Biochemist: Which surface of dihydroneopterin aldolase does this 63-residue minibinder cover?

The target sequence is: MDIIFLEAFRIKTLIGIYPWEKKIPQTIELNLEIGLPSKHDYLTDQIEDTLDYAQIVERIRAMLAEQHFSLLETLTENIAQMILTEFQSPWVKVNAAKLDVLDGVRKLGITIERGKRGQPHFS

The starting binder is: GKGREPLLDVDVPEHQVPHFKRQLKKLIADYRANPRYPGEFRVEAHPDPARRVVRRILYFYPQ

Folding the sequences together gives this model.
């Protein structure tokens, strides 16, 4: 299974359980691995023949602009489910971290994995 | 001084103050980069030890 990846995608969003966190945007860092559908042909050199990762970025920006999450777990689950359902990806791995939130801890985050990676090839 | 609606007025748990201050600094920097906010920003801190919070207030004073 081929994978598109997005590294160090930083975005400001309202995130956290404390009342002040609902007022002040914080920067989170996303790292995504996104499985491609099995039906693709890179040799056509056409955007419609592959997963449009620019649309995934814009969809994430829209989601985080419209919704405020308390938990990173919920934020990552929503991103994963959106990618699986709206982009027909068979598998996704989402890492989301808050930056510089605790003394001595540069990142505090979660990694989730959803969907099915390709099965062993049987010929 | 004071005399207008604050941009932000929140209670911050004492243990969250260092994190809050880092995020507030970034927020003020964003406001200063925004041409709609020409002026001065002032921060007040009002501890409430009985509740283990610090009330934090951000004021904006236009040009």
């Amino acid at each position: 299974m081929d994978i598109i990846f997005l590294e160090a995608f930083r975005i400001k969003t309202l995130i956290g359980i404390y009342p002040w966190e609902k007022k002040i945007p914080q920067t989170i860092e996303l790292n995504l691995e996104i499985g491609l559908p099995s039906k693709h042909d890179y040799l056509t050199d056409q955007i419609e023949d592959t997963l449009d990762y620019a649309q995934i970025v814009e969809r994430i920006r829209a989601m985080l602009a419209e919704q405020h999450f308390s938990l990173l777990e919920t934020l990552t689950e929503n991103i994963a489910q959106m990618i699986l359902t709206e982009f027909q990806s068979p598998w996704v791995k989402v890492n989301a971290a808050k930056l510089d939130v605790l003394d001595g801890v540069r990142k505090l985050g979660i990694t989730i994995e959803r969907g099915k990676r390709g099965q062993p090839h049987f010929s | 001084g004071k005399g207008r609606e604050p941009l932000l007025d929140v209670d911050v748990p004492e243990h969250q103050v260092p994190h809050f201050k880092r995020q507030l600094k970034k927020l003020i920097a964003d406001y200063r980069a925004n041409p709609r906010y020409p002026g001065e920003f002032r921060v007040e801190a009002h501890p409430d030890p009985a509740r283990r919070v610090v009330r934090r207030i951000l004021y904006f004073y236009p040009q």

Structural biologist: The binder's first strand and first helix cover a patch formed by the target's Tyr18, Trp20 and Ile24, reaching Lys12, Gln26 and the loop around Asp100. All structures and outcomes here are computed predictions, not experimental measurements. Each variant mutates the best binder so far, the parent sequence, and is compared with it.

Biochemist: Do Asp11 to Gln, Arg22 to Glu, Leu24 to Ser and Leu27 to Val compromise binding?

Structural biologist: Yes, predicted binding falls sharply, and the binder has no reliable placement. In the parent sequence, Arg22 hydrogen-bonds to the target's Asp100 backbone and forms a salt bridge with Asp103. Glutamate would probably be repelled there, though the other mutations may contribute.

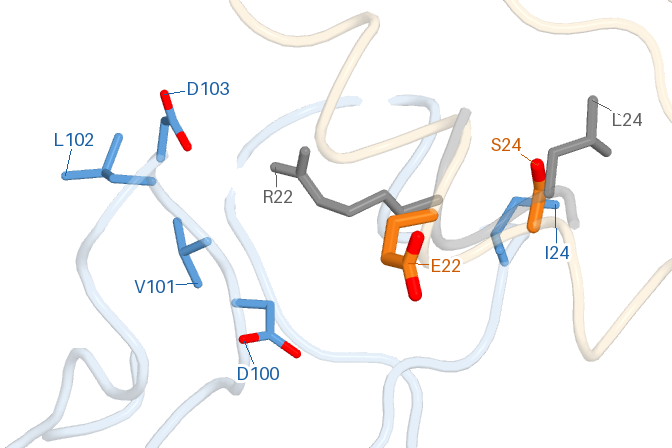
Arg22 to Glu and Leu24 to Ser near target Ile24, Asp100 and Asp103, with old side chains gray, new ones orange and target residues blue. Throughout, dashed lines are the polar contacts of just the one model drawn; the text counts only contacts that most of the models share.

Biochemist: Any binding benefit from Val10 to Pro with Arg22 to Glu?

Structural biologist: None. The pair is a large predicted liability, leaving no convincing complex. Besides reversing that charge again, it replaces a valine lying against target Trp20 and Lys23 with proline, which may distort the binder's strand.

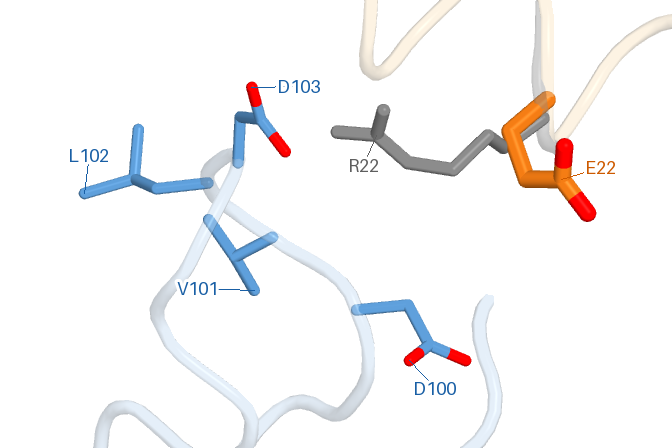
Arg22 to Glu beside target Asp100 and Asp103.

Biochemist: Tell me if Leu8 to Met, His19 to Leu, Phe20 to Val and Leu27 to Tyr compromise binding.

Structural biologist: Yes, modelled binding is weaker. The binder's Leu19 cannot make histidine's hydrogen bond to target Gln26, and its smaller Val20 no longer reaches target Ile24. The methionine and tyrosine touch more of the target than the leucines they replace, but apparently cannot compensate.

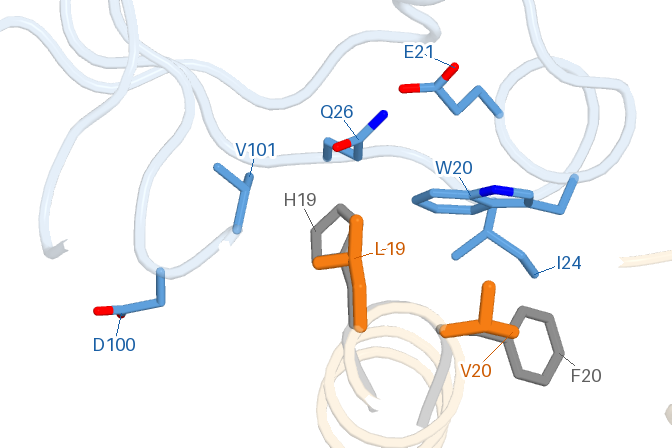
His19 to Leu and Phe20 to Val near target Trp20, Ile24 and Gln26.

Biochemist: What is the net effect of Phe20 to Lys with Leu24 to Ile?

Structural biologist: A large net loss in predicted binding, with the docking uncertain. Binder Phe20 rests against target Trp20 and Ile24, whereas binder Leu24 has no steady contact. The likelier cause is therefore a charge placed in a hydrophobic contact.

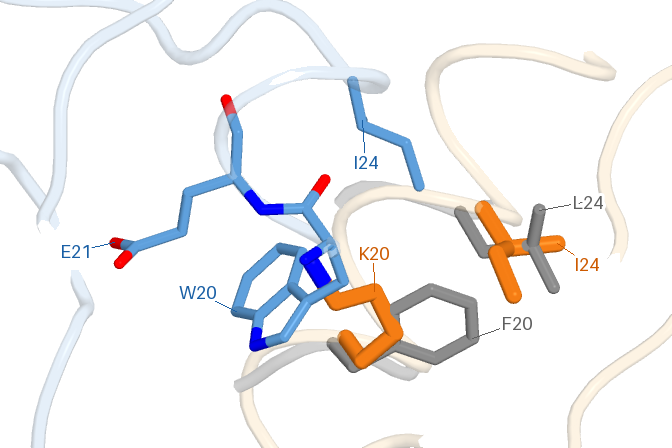
Phe20 to Lys and Leu24 to Ile, overlaid on the parent's pose near target Trp20 and Ile24.

Biochemist: Do Val12 to Lys, Pro13 to Tyr, His19 to Glu and Phe20 to Trp improve binding?

Structural biologist: No, binding is predicted to be far worse, and no clear arrangement emerges. The original valine, histidine and phenylalanine all touch target Trp20, so charges and extra bulk plausibly spoil the fit around that ring.

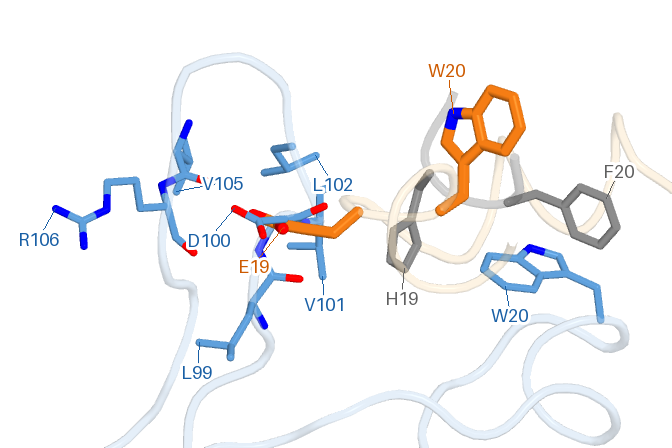
His19 to Glu and Phe20 to Trp, overlaid on the parent's pose near target Trp20 and Val101.

Biochemist: Do Val12 to Phe, His19 to Met, Gln23 to Met and Asp30 to Tyr disrupt association?

Structural biologist: Yes, computed association is severely disrupted, and the new contacts cannot be assigned. The variant removes the side chains that hydrogen-bond to target Gln26 and pair with target Lys12, while phenylalanine may crowd target Trp20.

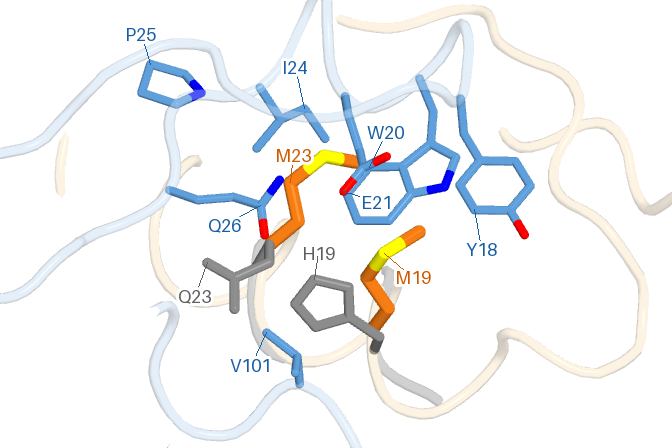
His19 to Met and Gln23 to Met, overlaid on the parent's pose near target Trp20 and Gln26.

Biochemist: Does Gln16 to Val with Leu27 to Tyr compromise binding relative to the parent sequence?

Structural biologist: Yes, by a wide predicted margin. Binder Val16 still touches target Tyr18, but binder His15 stops packing against it, and the new tyrosine meets target Pro25 instead of Ile24. Binder His19 even gains a hydrogen bond to the target's Asp100 backbone. These modest shifts don't explain so large a loss.

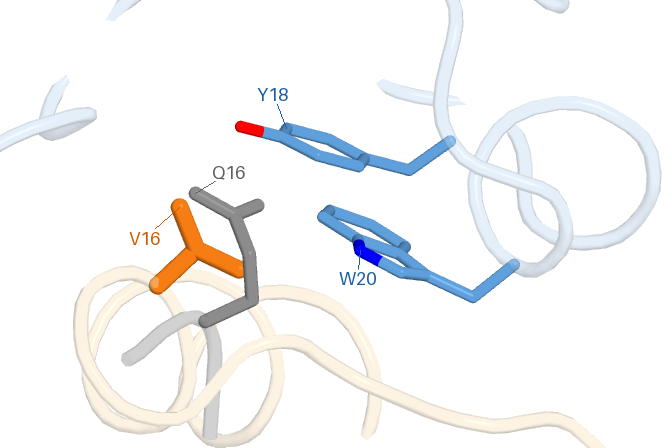
Gln16 to Val beside target Tyr18 and Trp20.

Biochemist: Any benefit from Val12 to Gly, Gln16 to Val, His19 to Met and Asp30 to Gly?

Structural biologist: None. They are a major liability in the model, which cannot place the binder with confidence. The glycines remove side chains that meet target Trp20 and Lys12, and their flexibility may also loosen the binder's strand and helix.

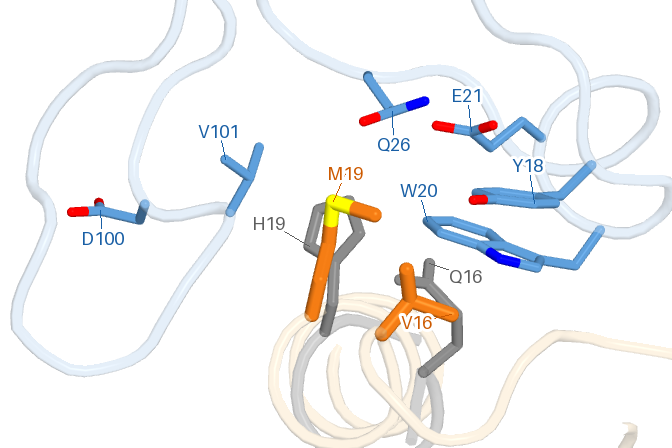
His19 to Met and Gln16 to Val near target Tyr18, Trp20 and Gln26.

Biochemist: Tell me whether Asp11 to Glu, Pro13 to Tyr, Gln16 to Glu and Gln23 to Lys compromise binding.

Structural biologist: Yes, expected binding drops. Yet binder Lys23 keeps glutamine's contacts and adds a hydrogen bond to the target's Leu99 backbone, while binder positions 13 and 16 still meet target Tyr18. The contacts offer no clear explanation.

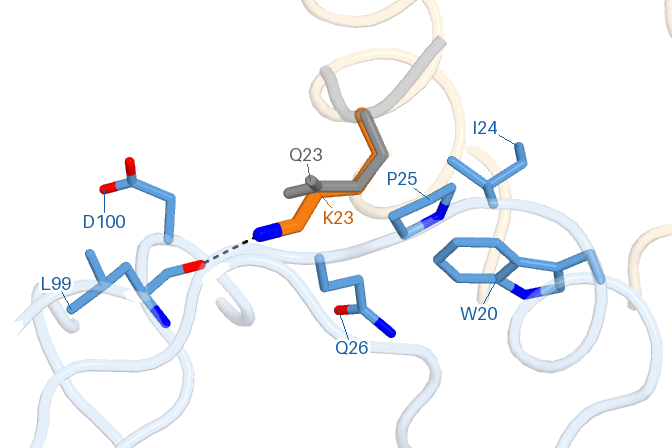
Gln23 to Lys near target Trp20, Gln26 and Leu99.

Biochemist: What is the net effect of Phe20 to Leu with Asp30 to Asn?

Structural biologist: A net loss in modelled binding. Leucine still touches target Trp20 but loses Ile24, and neutral asparagine gives up the salt bridge to target Lys12. Both mutations look conservative, yet each removes an interaction, and either could be responsible.

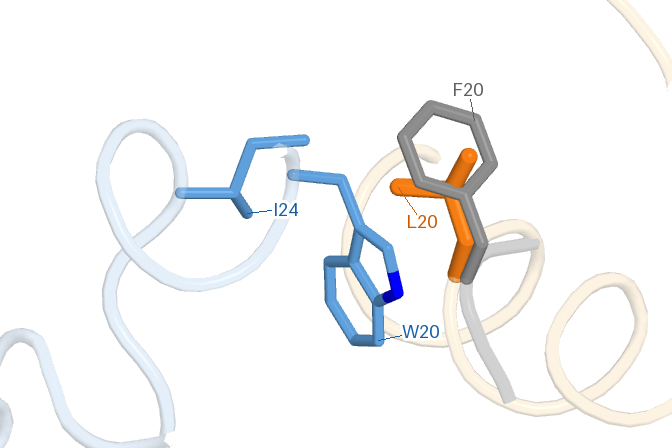
Phe20 to Leu beside target Trp20 and Ile24.

Biochemist: Do Leu8 to Asn, Val10 to Ser, His19 to Leu and Arg22 to Met improve binding?

Structural biologist: No, the prediction is much worse, without a trustworthy binding mode. Small polar residues on the strand probably cover target Trp20 and Ile24 poorly, and the helix loses its hydrogen-bonding groups for target Gln26 and Asp100.

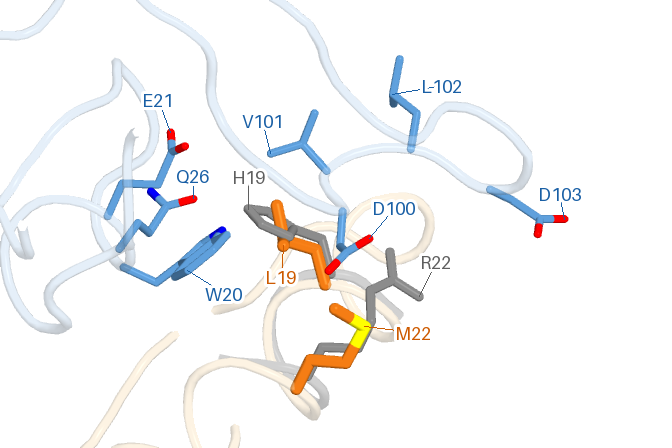
His19 to Leu and Arg22 to Met near target Trp20, Gln26 and Asp100.

Biochemist: Do Val10 to Ala, Gln16 to Glu, Arg22 to Gly and Leu24 to Met disrupt association?

Structural biologist: Yes, predicted association suffers badly, and the geometry is unresolved. Alanine offers target Trp20 less surface, while glycine forfeits arginine's links to the target's acidic loop and may weaken the helix. The starting binder remains the parent sequence.

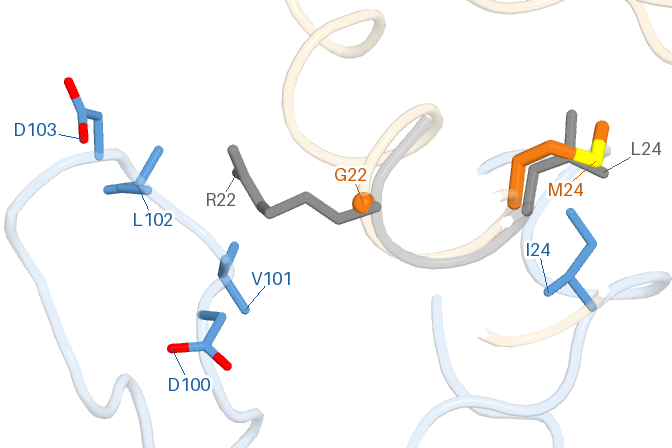
Arg22 to Gly and Leu24 to Met near target Ile24, Asp100 and Asp103.

Biochemist: Does His19 to Tyr with Pro49 to Lys compromise binding?

Structural biologist: No, it's a predicted improvement, and both mutations enter the parent sequence. Tyrosine preserves histidine's hydrogen bond to target Gln26 and its contacts with Trp20 and Val101, and adds packing against Gln26 and Asp100. Binder Gln16 gains a hydrogen bond to target Trp20, although binder His15 lets go of target Tyr18. The new lysine sits in a loop without steady target contact, so the larger polar ring is the likelier contributor, though neither mutation is tested alone.

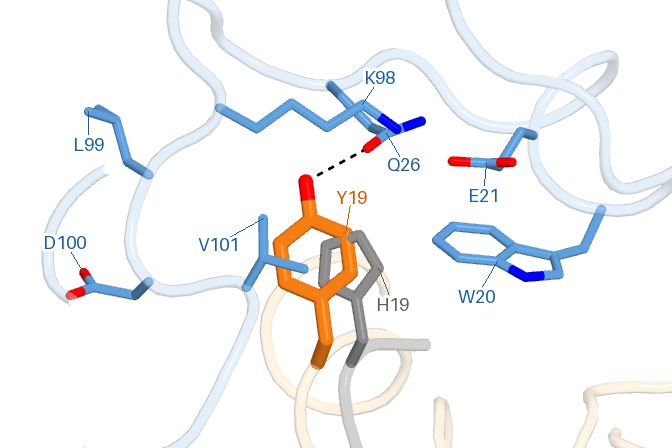
His19 to Tyr among target Trp20, Gln26, Asp100 and Val101.

Biochemist: Any benefit from Arg32 to Lys with Arg56 to Tyr?

Structural biologist: No benefit and no harm to speak of in the prediction, so the parent sequence stays. That fits the locations, on the binder's first helix and third strand, where neither old nor new side chains steadily engage the target.

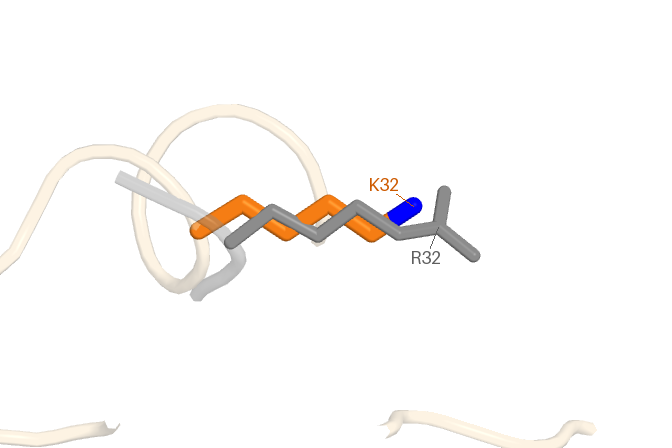
Arg32 to Lys, with no target residue close enough to draw.

Biochemist: Tell me if Pro13 to Ser with Lys26 to Arg compromises binding.

Structural biologist: Yes, computed binding is weaker. Proline lies against target Tyr18, whereas serine hardly reaches it. Lysine and arginine both only graze target Thr27, so I suspect the lost nonpolar contact at binder position 13.

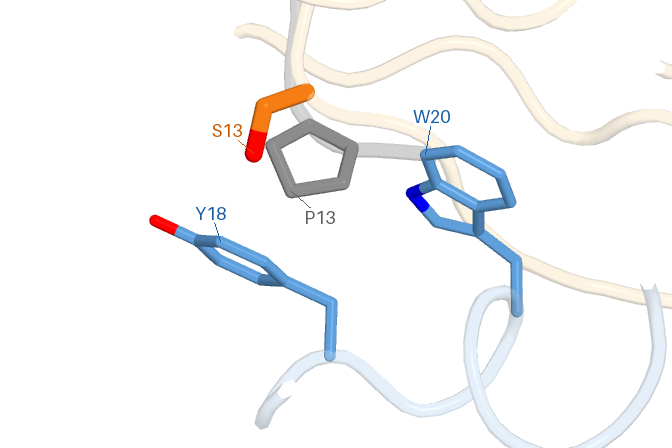
Pro13 to Ser near target Tyr18 and Trp20.

Biochemist: What is the net effect of Pro13 to Leu with Pro38 to Lys?

Structural biologist: Essentially no net effect on predicted binding, and the variant isn't kept. Leucine maintains the contact with target Tyr18, and binder position 38 lies in a loop outside the interface. This suggests that another nonpolar side chain can stand in for the proline at binder position 13.

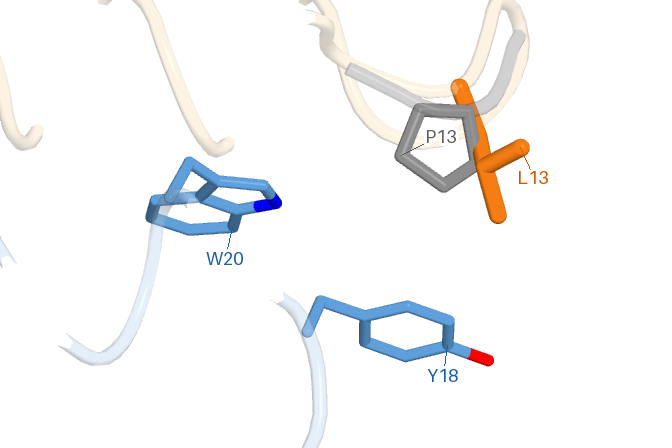
Pro13 to Leu near target Tyr18 and Trp20.

Biochemist: Does Gln16 to Glu with Tyr37 to Leu improve binding?

Structural biologist: No, modelled binding becomes far worse. Glutamate still touches target Tyr18, but loses glutamine's packing and hydrogen bond with target Trp20 and brings a negative charge close to target Glu21. Binder position 37 has no steady target contact, so repulsion and the lost bond are the likely causes, though an effect on the fold is possible.

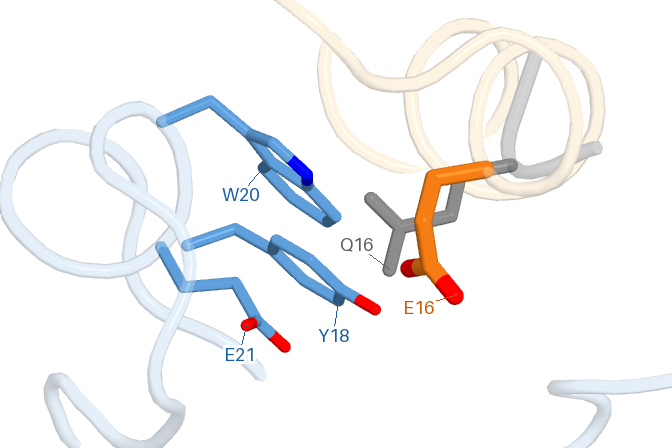
Gln16 to Glu near target Tyr18, Trp20 and Glu21.

Biochemist: Do Val10 to Ile, Pro13 to Leu, Leu27 to Trp and Arg56 to Tyr disrupt association?

Structural biologist: No, association is predicted to improve, and all four join the parent sequence. Binder Ile10 stays on target Trp20 while trading Lys23 for Pro19, and binder Trp27 spans target Ile24 and Pro25. Target Ile24 also gains binder Leu24 as a partner and loses binder Leu8. The mutations at 13 and 56 both appear in neutral variants, which points toward the larger hydrophobic residues at 10 and 27 without isolating either.

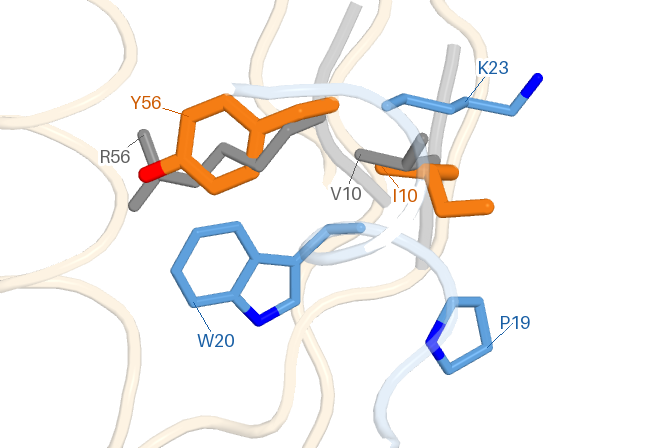
Val10 to Ile and Arg56 to Tyr, with target Pro19, Trp20 and Lys23.

Biochemist: Do Pro6 to Lys, Arg32 to Lys, Asn34 to Asp and Val53 to Lys compromise binding?

Structural biologist: No, it's a computed improvement, and all four are carried forward. None of these binder positions steadily touches the target before or after, so contacts don't explain the gain. An effect on the fold or surface charge is only a guess.

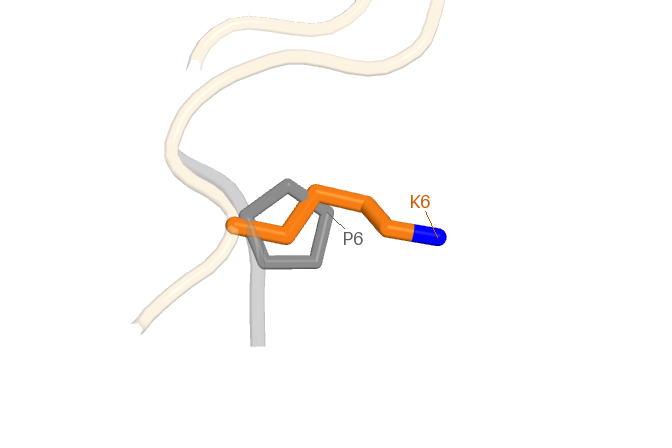
Pro6 to Lys, with no target residue close enough to draw.

Biochemist: Which sequence comes out best overall?

Structural biologist: That last variant: GKGREKLLDIDVLEHQVPYFKRQLKKWIADYKADPRYPGEFRVEAHPDKARRKVRYILYFYPQ

Its predicted binding is far better than the starting binder's, and its interface is modelled with confidence. It carries Ile10, Leu13, Tyr19 and Trp27 at the interface, and Lys6, Lys32, Asp34, Lys49, Lys53 and Tyr56 elsewhere.

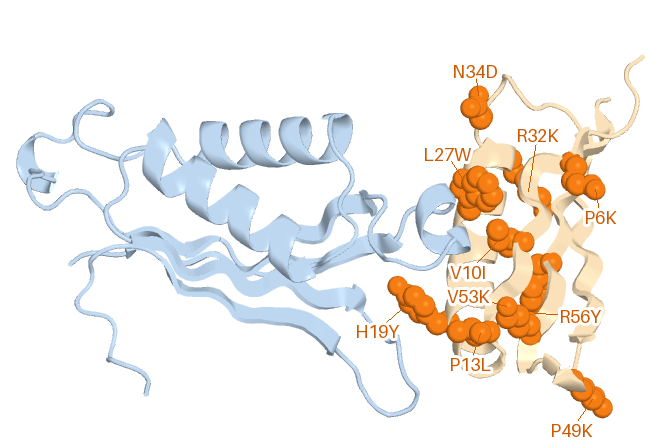
The whole final complex, with the target pale blue, the binder pale orange and side chains that differ from the start as orange spheres.

Biochemist: So what does this target want from a binder?

Structural biologist: The predictions favor a largely hydrophobic cradle around target Trp20, formed by binder Ile10, Val12, Tyr19 and Phe20, with Gln23 alongside. Binder position 19 appears to suit an aromatic ring that also hydrogen-bonds to target Gln26, and position 20 a hydrophobic ring that reaches target Ile24. On the flanks, they favor proline or leucine at binder position 13 against target Tyr18, and tryptophan at 27 across target Ile24 and Pro25.

The favored polar contacts are binder Gln16 with target Trp20, binder Arg22 with the target's Asp100 backbone, and binder Asp30 with target Lys12.

They disfavor glutamate at binder positions 16 and 22, near acidic target residues, as well as charges in the cradle, smaller residues at 20, serine at 13, proline at 10 and glycine along the contacting strand or helix. Because the mutations come in groups, each of these preferences is an inference.